The starting design was an antibody Fv set against a helical face of YdaS, the antitoxin of the YdaST toxin-antitoxin system of Enterobacteriaceae.

Target: MTLEDDKKAALKLAGHALYGERWQTELGRELGLSDGRRIRQWLSGDRNIPEGVMKDISRLLAEKKLEIERVIAGFPQIPD

Starting Fv: VH: EVQLVESGGGLVQPGGSLRLSCAASGYNIGLLPTHWVRQAPGKGLEWVARVDPVRGTTSYNQKFKGRFTLSVDNSKNTAYLQMNSLRAEDTAVYYCARASLRWWGQGTLVTVSS VL: DIQMTQSPSSLSASVGDRVTITCRSSQSLPEWILFGILHWYQQKPGKAPKLLIYTASILMSGVPSRFSGSGSGTDFTLTISSLQPEDFATYFCSQDYNNVWTFGQGTKVEIK

Co-folded model of the target and the binder:
């Protein structure tokens, strides 16, 4: 397994976690890409995933984590 | 709104024991990790322990392993820090904090002195 | 354990000044792998720490935009672009790589 293979796996997992089935389009939009072509090139290996993109994905995941934590922290207790 | 209230601090002699409580309100303590962090007077912050109730795991700063035990009672929505064999250097304000040290209580002072 | 060293230990500044505090880790911290790597806290006397910046650069809700964080690898920076009276406090960095939390020794920001 190479570092680039690890980046591709992380890209897919993060994309699905953030956006679900249509994640390529939504992540592309979030990264400022005009369409999903660049993401497909990363997944196929036609281009290496830039470290800046991995940094952006990590930030997006961190922001989502904080949002989910706030929801969990305020989740109502159901009375008996 | 997340609230954490520590209690159980006080004056204790060296070699003694004390149990601190971290009572949670406005949320279920069993859903997110709870930490204990301490601060000696005029000093910096020192992480003590963490429990992750979803994974069922507890982690300790190795400095305190064997003397301090973290536990959770879900029925009381409360975490506890059992501190044994206390020493003068354990004198500190003890905070509980939640998640990745995001929400903090106001602390409880433990003084270990003759 | 990863040690965190802050600089300076204290500083004096006037309202309106730009303030920069640095934090250096004993090991390189991953930039793009996981949440919860390097964080910044503010603590006022007699109060609990308050999380300001999560994972180097994410500003927590309710924190004024004059605060910012940056850095990677071993060198991280907290910046206050225009110091306000309520910003006089002690600031701590922390890291939680590999589920071990360590803090810098703190930087006290005092009124000049």
């Amino acid at each position: 397994m190479t570092l680039e293979d690890d980046k591709k796996a992380a890209l897919k997992l993060a994309g699905h976690a953030l956006y679900g089935e249509r994640w390529q389009t939504e992540l592309g939009r979030e990264l400022g890409l005009s369409d999903g072509r660049r993401i497909r090139q990363w997944l196929s290996g036609d281009r290496n995933i830039p470290e800046g993109v991995m940094k952006d994905i990590s930030r997006l995941l961190a922001e989502k984590k904080l949002e989910i934590e706030r929801v969990i922290a305020g989740f109502p207790q159901i009375p008996d | 709104e997340v609230q954490l209230v520590e209690s159980g601090g006080g004056l204790v002699q060296p070699g003694g024991s004390l149990r601190l409580s971290c009572a949670a309100s406005g949320y279920n303590i069993g859903l997110l990790p709870t930490h204990w962090v301490r601060q000696a007077p005029g000093k910096g912050l020192e992480w003590v322990a963490r429990v992750d109730p979803v994974r069922g795991t507890t982690s300790y700063n190795q400095k305190f392993k064997g003397r301090f035990t973290l536990s959770v009672d879900n029925s009381k929505n409360t975490a506890y820090l059992q501190m044994n064999s206390l020493r003068a250097e354990d004198t500190a304000v003890y905070y509980c904090a939640r998640a990745s040290l995001r929400w903090w209580g106001q602390g409880t002072l433990v003084t270990v002195s003759s | 354990d990863i040690q965190m060293t802050q600089s300076p230990s204290s500083l004096s500044a006037s309202v309106g000044d730009r303030v920069t505090i640095t934090c250096r880790s004993s090991q390189s911290l991953p930039e793009w792998i996981l949440f919860g790597i390097l964080h910044w806290y503010q603590q006022k006397p007699g109060k609990a720490p308050k999380l300001l910046i999560y994972t180097a650069s994410i500003l927590m809700s309710g924190v004024p935009s004059r605060f910012s964080g940056s850095g990677s690898g071993t060198d991280f920076t907290l910046t206050i672009s225009s110091l306000q009276p309520e910003d006089f406090a002690t600031y701590f960095c922390s890291q939680d790589y590999n589920n071990v939390w360590t803090f810098g020794q703190g930087t006290k920001v005092e009124i000049k």

Numbering is sequential along each chain; binder residues are marked VH or VL, and unmarked residues are the target's. VL covered the stretch from M54 to L66 with aromatic and aliphatic side chains. VH continued from K65 to A73, with CDR-H3 around E69 and CDR-H1 against I72 and A73. All structures and binding effects here are computed estimates, not measurements.

In the VL F35D+Y54I mutant, predicted binding was far weaker than in the incumbent, the best design so far. VL F35 had lain against L61, A62 and K65, while framework residue VL Y54 covered A62 and L66 and hydrogen-bonded to K65. With both rings gone, no reliable complex emerged.

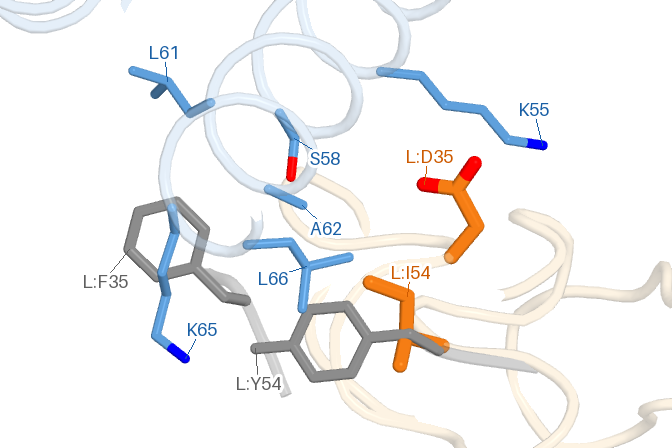
VL F35D+Y54I on the earlier pose near L61, A62, K65 and L66, with old side chains gray, new ones orange and target residues blue. Dashes in these pictures mark polar contacts in a single prediction; the text counts only contacts that most of the models share.

VH R102D+VL F35W versus the incumbent: predicted binding was about the same. VH R102 had rested on L66, hydrogen-bonded to its backbone and formed a salt bridge with E69. Aspartate instead put like charges together, while VL W35 met K55. New contacts with E69, including a hydrogen bond from VH S100, may have compensated.

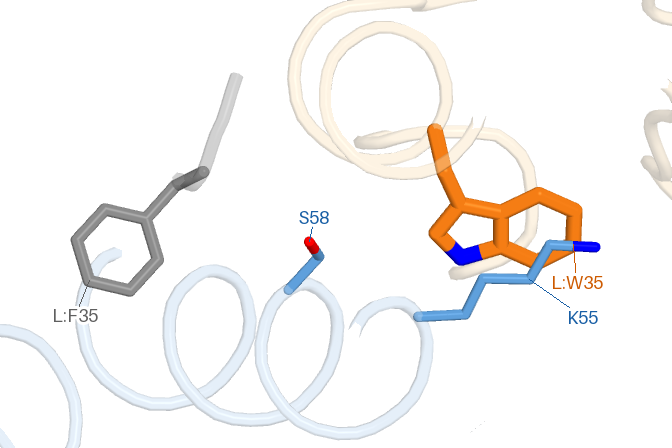
VL F35W near K55 and S58, with the old binder overlaid on the new pose.

Of the incumbent and VH R102Q+VL Y54K, the better predicted binder was the incumbent, by far. The mutant gave up the E69 salt bridge and the tyrosine over A62 and L66, and could not be placed reliably. Either loss might have been responsible.

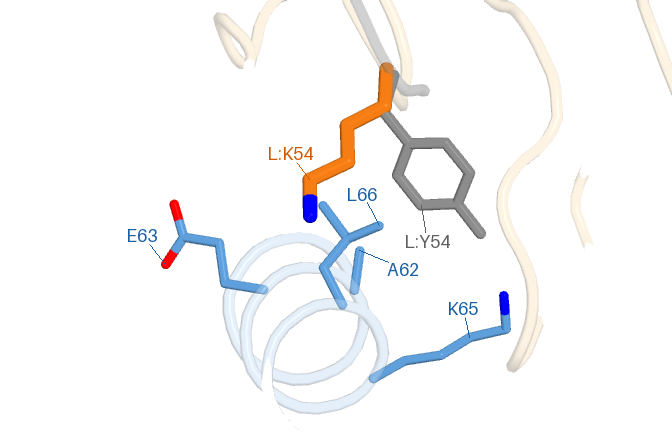
VL Y54K on the earlier pose near A62, K65 and L66.

VL W32R, built from the incumbent, was predicted to be a much weaker binder. The tryptophan in CDR-L1 had leaned on M54 and K55. Arginine yielded no dependable pose, plausibly because it traded a broad nonpolar surface for a positive charge beside a lysine.

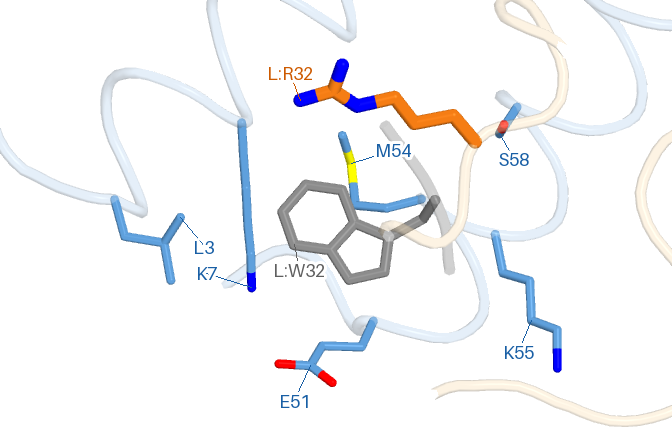
VL W32R on the earlier pose near M54 and K55.

In VL Y54R, modelled binding was far weaker than in the incumbent. This substitution alone left the docking uncertain, suggesting that the tyrosine's cover of A62 and L66 and its hydrogen bond to K65 mattered.

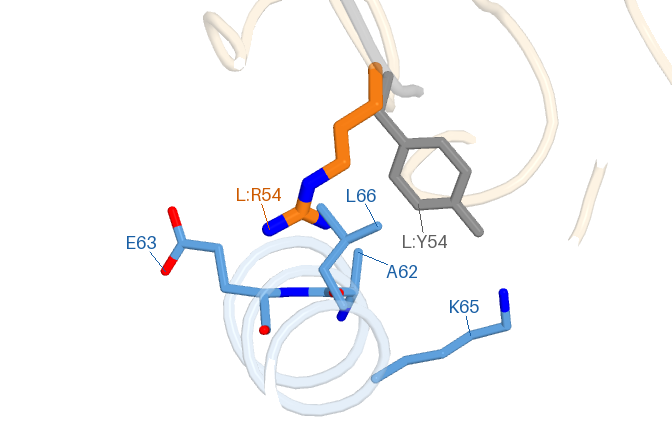
VL Y54R on the earlier pose near A62, K65 and L66.

VH G26Y+Y27L and the incumbent were predicted to bind about equally. In CDR-H1, leucine took over the tyrosine's contact with A73, and the new ring at VH 26 only grazed that residue. A73 apparently did not need an aromatic partner at VH 27.

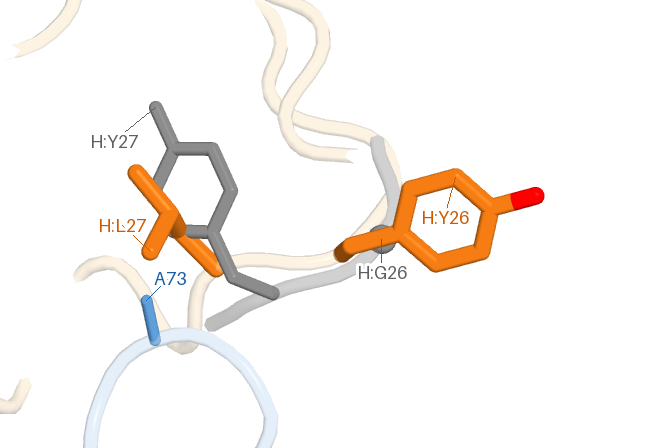
VH G26Y+Y27L beside A73.

Between VH T34I and the incumbent, the better predicted binder was the mutant, which was carried forward. Neither threonine nor isoleucine made lasting target contact, so the effect was probably indirect, perhaps through the seating of CDR-H1. VH Y27 shifted from A73 to G74, VH N77 reached Q77, and VH R98 gained a hydrogen bond to the A73 backbone.

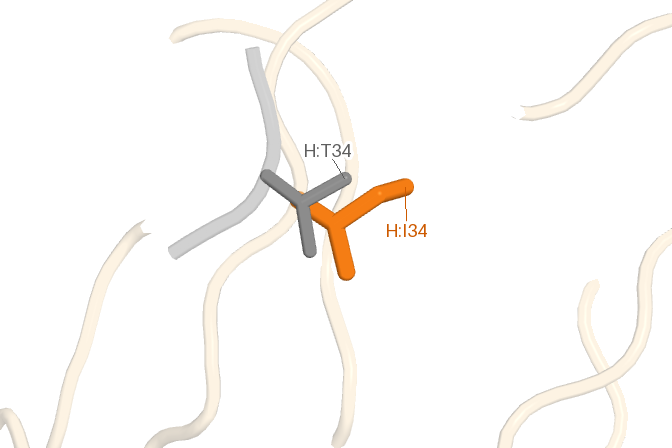
VH T34I, with no target residue near enough to be drawn.

Built on this new incumbent, VH R102N+VL I58W was expected to bind far more weakly. Asparagine removed the charge paired with E69, and tryptophan brought bulk where the CDR-L2 isoleucine had fitted against R59 and E63. No trustworthy pose remained to separate the effects.

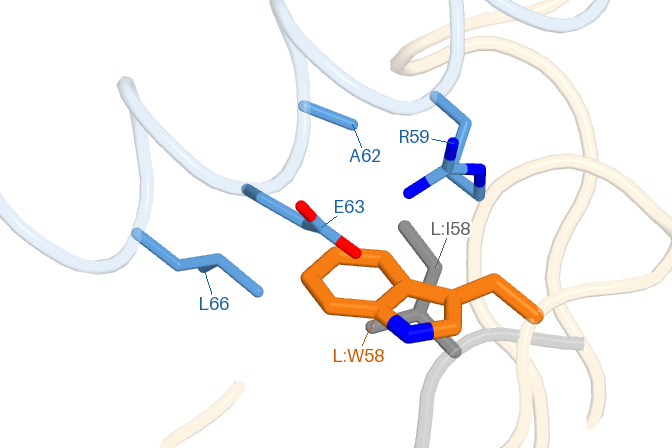
VL I58W near R59, A62 and E63.

In VL F35M, predicted binding was about as strong as in the incumbent, which stayed. The phenylalanine had touched K65, whereas methionine lay along K55, S58 and R59, and VL E31 lost contact with K55. The exchange appeared to be an even one.

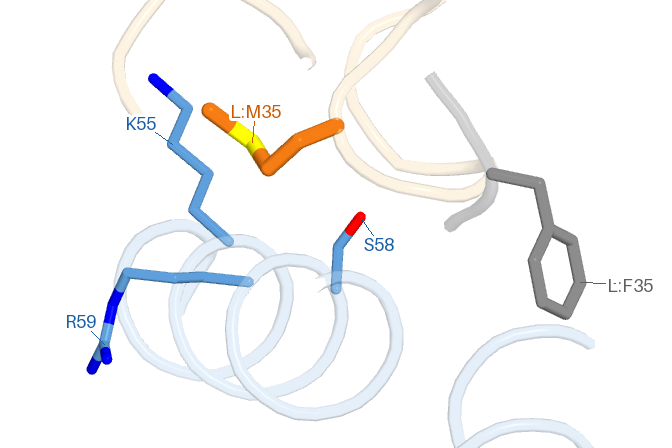
VL F35M near K55, S58 and R59, with the old binder overlaid on the new pose.

Against the incumbent, VH R98N was modelled as binding far more weakly. The arginine at the base of CDR-H3 had rested on A73 and hydrogen-bonded to its backbone. The mutant had no convincing placement; asparagine was presumably too short to do the same job.

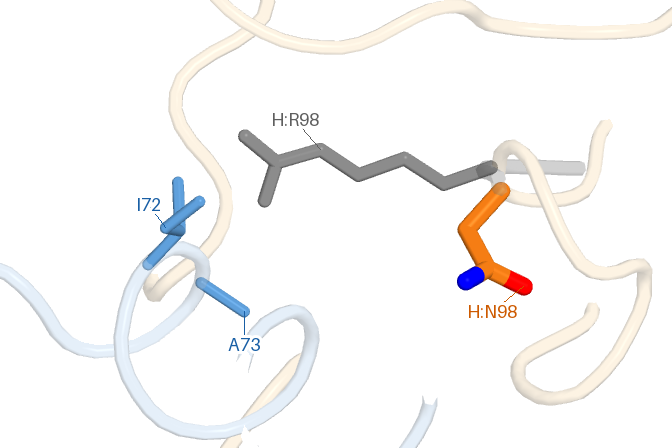
VH R98N near I72 and A73.

Of VL L34N+F35Y and the incumbent, the prediction favored the incumbent. VL L34 had covered S58 and L61, but the polar asparagine held no lasting contact, and the tyrosine met K55 rather than K65. The VH contacts gained with T34I also disappeared, suggesting a shift across the interface.

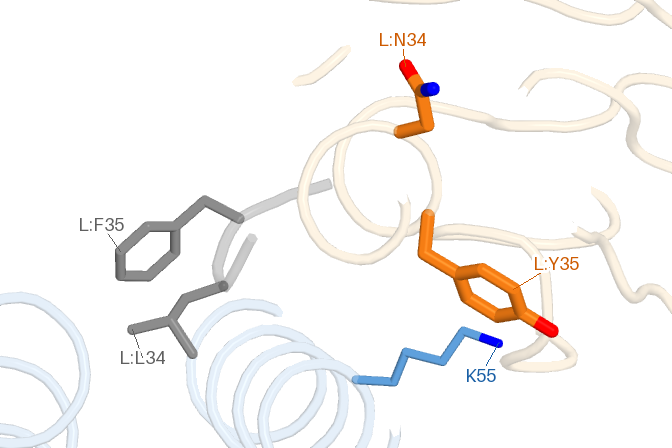
VL L34N+F35Y near K55, with the old binder overlaid on the new pose.

VL F35M+G36M was a stronger predicted binder than the incumbent and replaced it. VL M35 lay against K55 and S58, and VL M36 reached S58 where glycine had made no steady contact. VL W32 also gained A10, and VL T55 gained A62. Since F35M alone had changed little, the added side chain at VL 36 probably made the difference, possibly in concert with its neighbor.

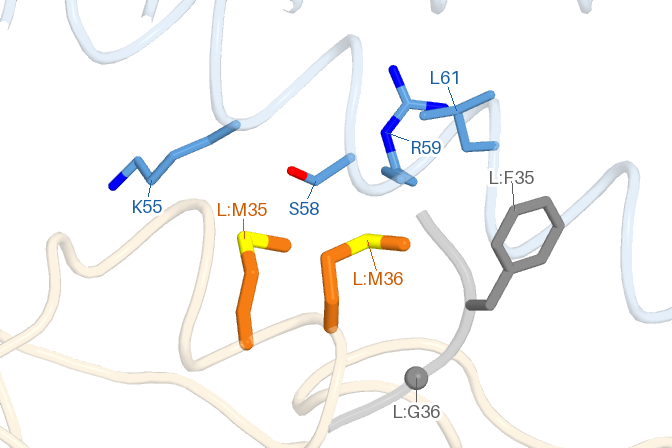
VL F35M+G36M near K55, S58 and L61, with the old binder overlaid on the new pose.

In VH R102D+VL P30N, computed binding was weaker than in the incumbent. VL 30 only brushed L3 before and after. The aspartate again faced E69, and VH S100 again hydrogen-bonded to that glutamate, but VH R98 and W103 lost their packing against A73. Any compensation for the lost salt bridge seemed to fall short here.

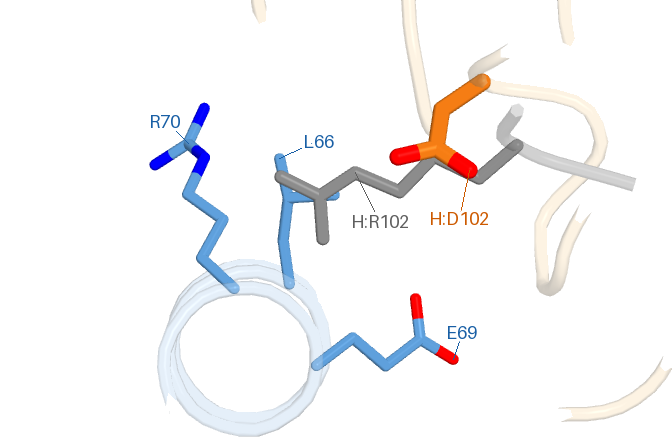
VH R102D near L66, E69 and R70.

VH R98M+VL Y54R versus the incumbent: the mutant was predicted to bind more weakly. Methionine, whose side chain cannot donate a hydrogen bond, lost hold of A73. VL R54 kept L66 and formed a salt bridge with E69, but gave up A62 and K65. The new ion pair apparently did not repay these losses.

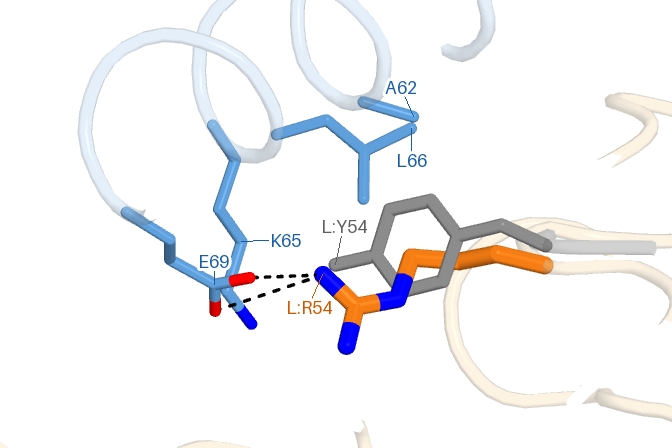
VL Y54R near A62, K65, L66 and E69.

Of the incumbent and VH G26I+VL T55A, the better predicted binder was the mutant, and it was kept. VH G26 had only skimmed the target's F75–Q77 loop, whereas VH I26 made a backbone-to-backbone hydrogen bond with Q77. The alanine loosened contact with A62, and VH L32 gained E69. Better alignment with the loop was a plausible cause, though neither substitution was tested alone.

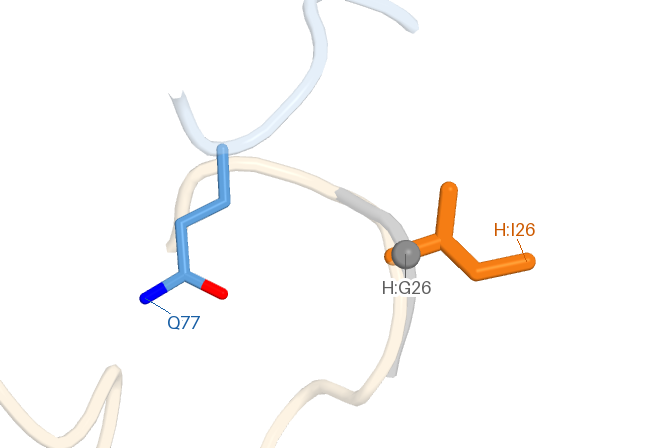
VH G26I beside Q77.

VL M36N+Y54E, built from that incumbent, was the weaker predicted binder. VL M36 had covered S58 and L61, but asparagine merely grazed S58 and A62. Glutamate hardly reached L66 and lost the tyrosine's hydrogen bond to K65. Both probably stripped useful packing, despite a new backbone hydrogen bond from VH S25 to Q77.

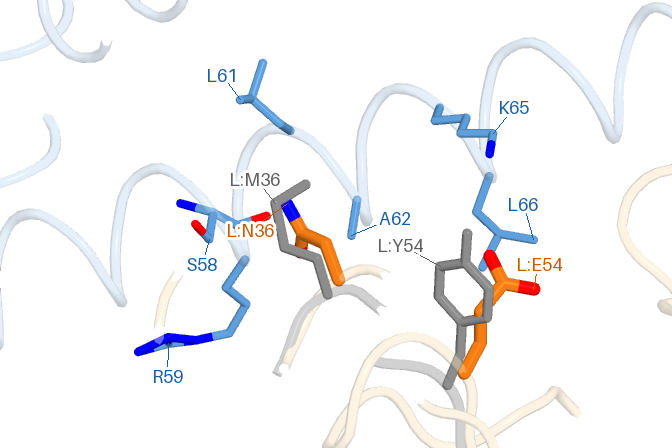
VL M36N+Y54E near S58, L61, K65 and L66.

The best design carried VH G26I+T34I and VL F35M+G36M+T55A. Its interface was confidently modelled, and its predicted binding was far stronger than at the start.

Final Fv: VH: EVQLVESGGGLVQPGGSLRLSCAASIYNIGLLPIHWVRQAPGKGLEWVARVDPVRGTTSYNQKFKGRFTLSVDNSKNTAYLQMNSLRAEDTAVYYCARASLRWWGQGTLVTVSS VL: DIQMTQSPSSLSASVGDRVTITCRSSQSLPEWILMMILHWYQQKPGKAPKLLIYAASILMSGVPSRFSGSGSGTDFTLTISSLQPEDFATYFCSQDYNNVWTFGQGTKVEIK

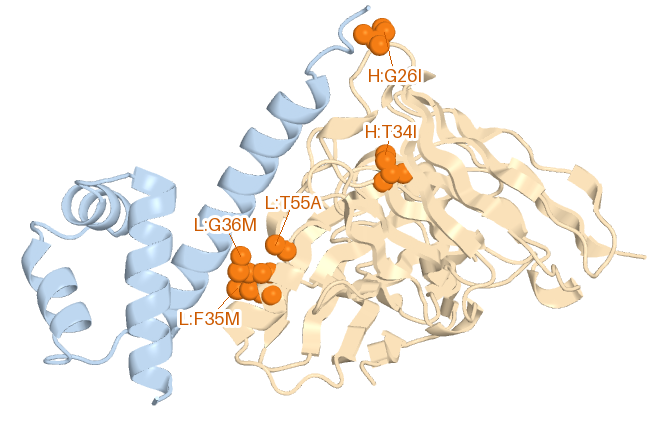
The final complex, with the target pale blue, the binder pale orange and side chains differing from the start as orange spheres.

Overall, the predictions favored nonpolar cover along the target's helical face: tryptophan at VL 32 over M54 and K55, methionines at VL 35 and 36 around S58, isoleucine at VL 58 by R59 and E63, and tyrosine at VL 54 across A62, K65 and L66. On VH, they favored arginine at 98 for the A73 backbone, isoleucine at 34 away from the contact surface, and backbone pairing of CDR-H1 with F75 and Q77. Arginine at VH 102 suited E69, although one mutant tolerated its loss. They argued against arginine at VL 32, replacing VL Y54 or VH R98, and, on the evidence of paired substitutions only, short polar side chains at VL 34 to 36.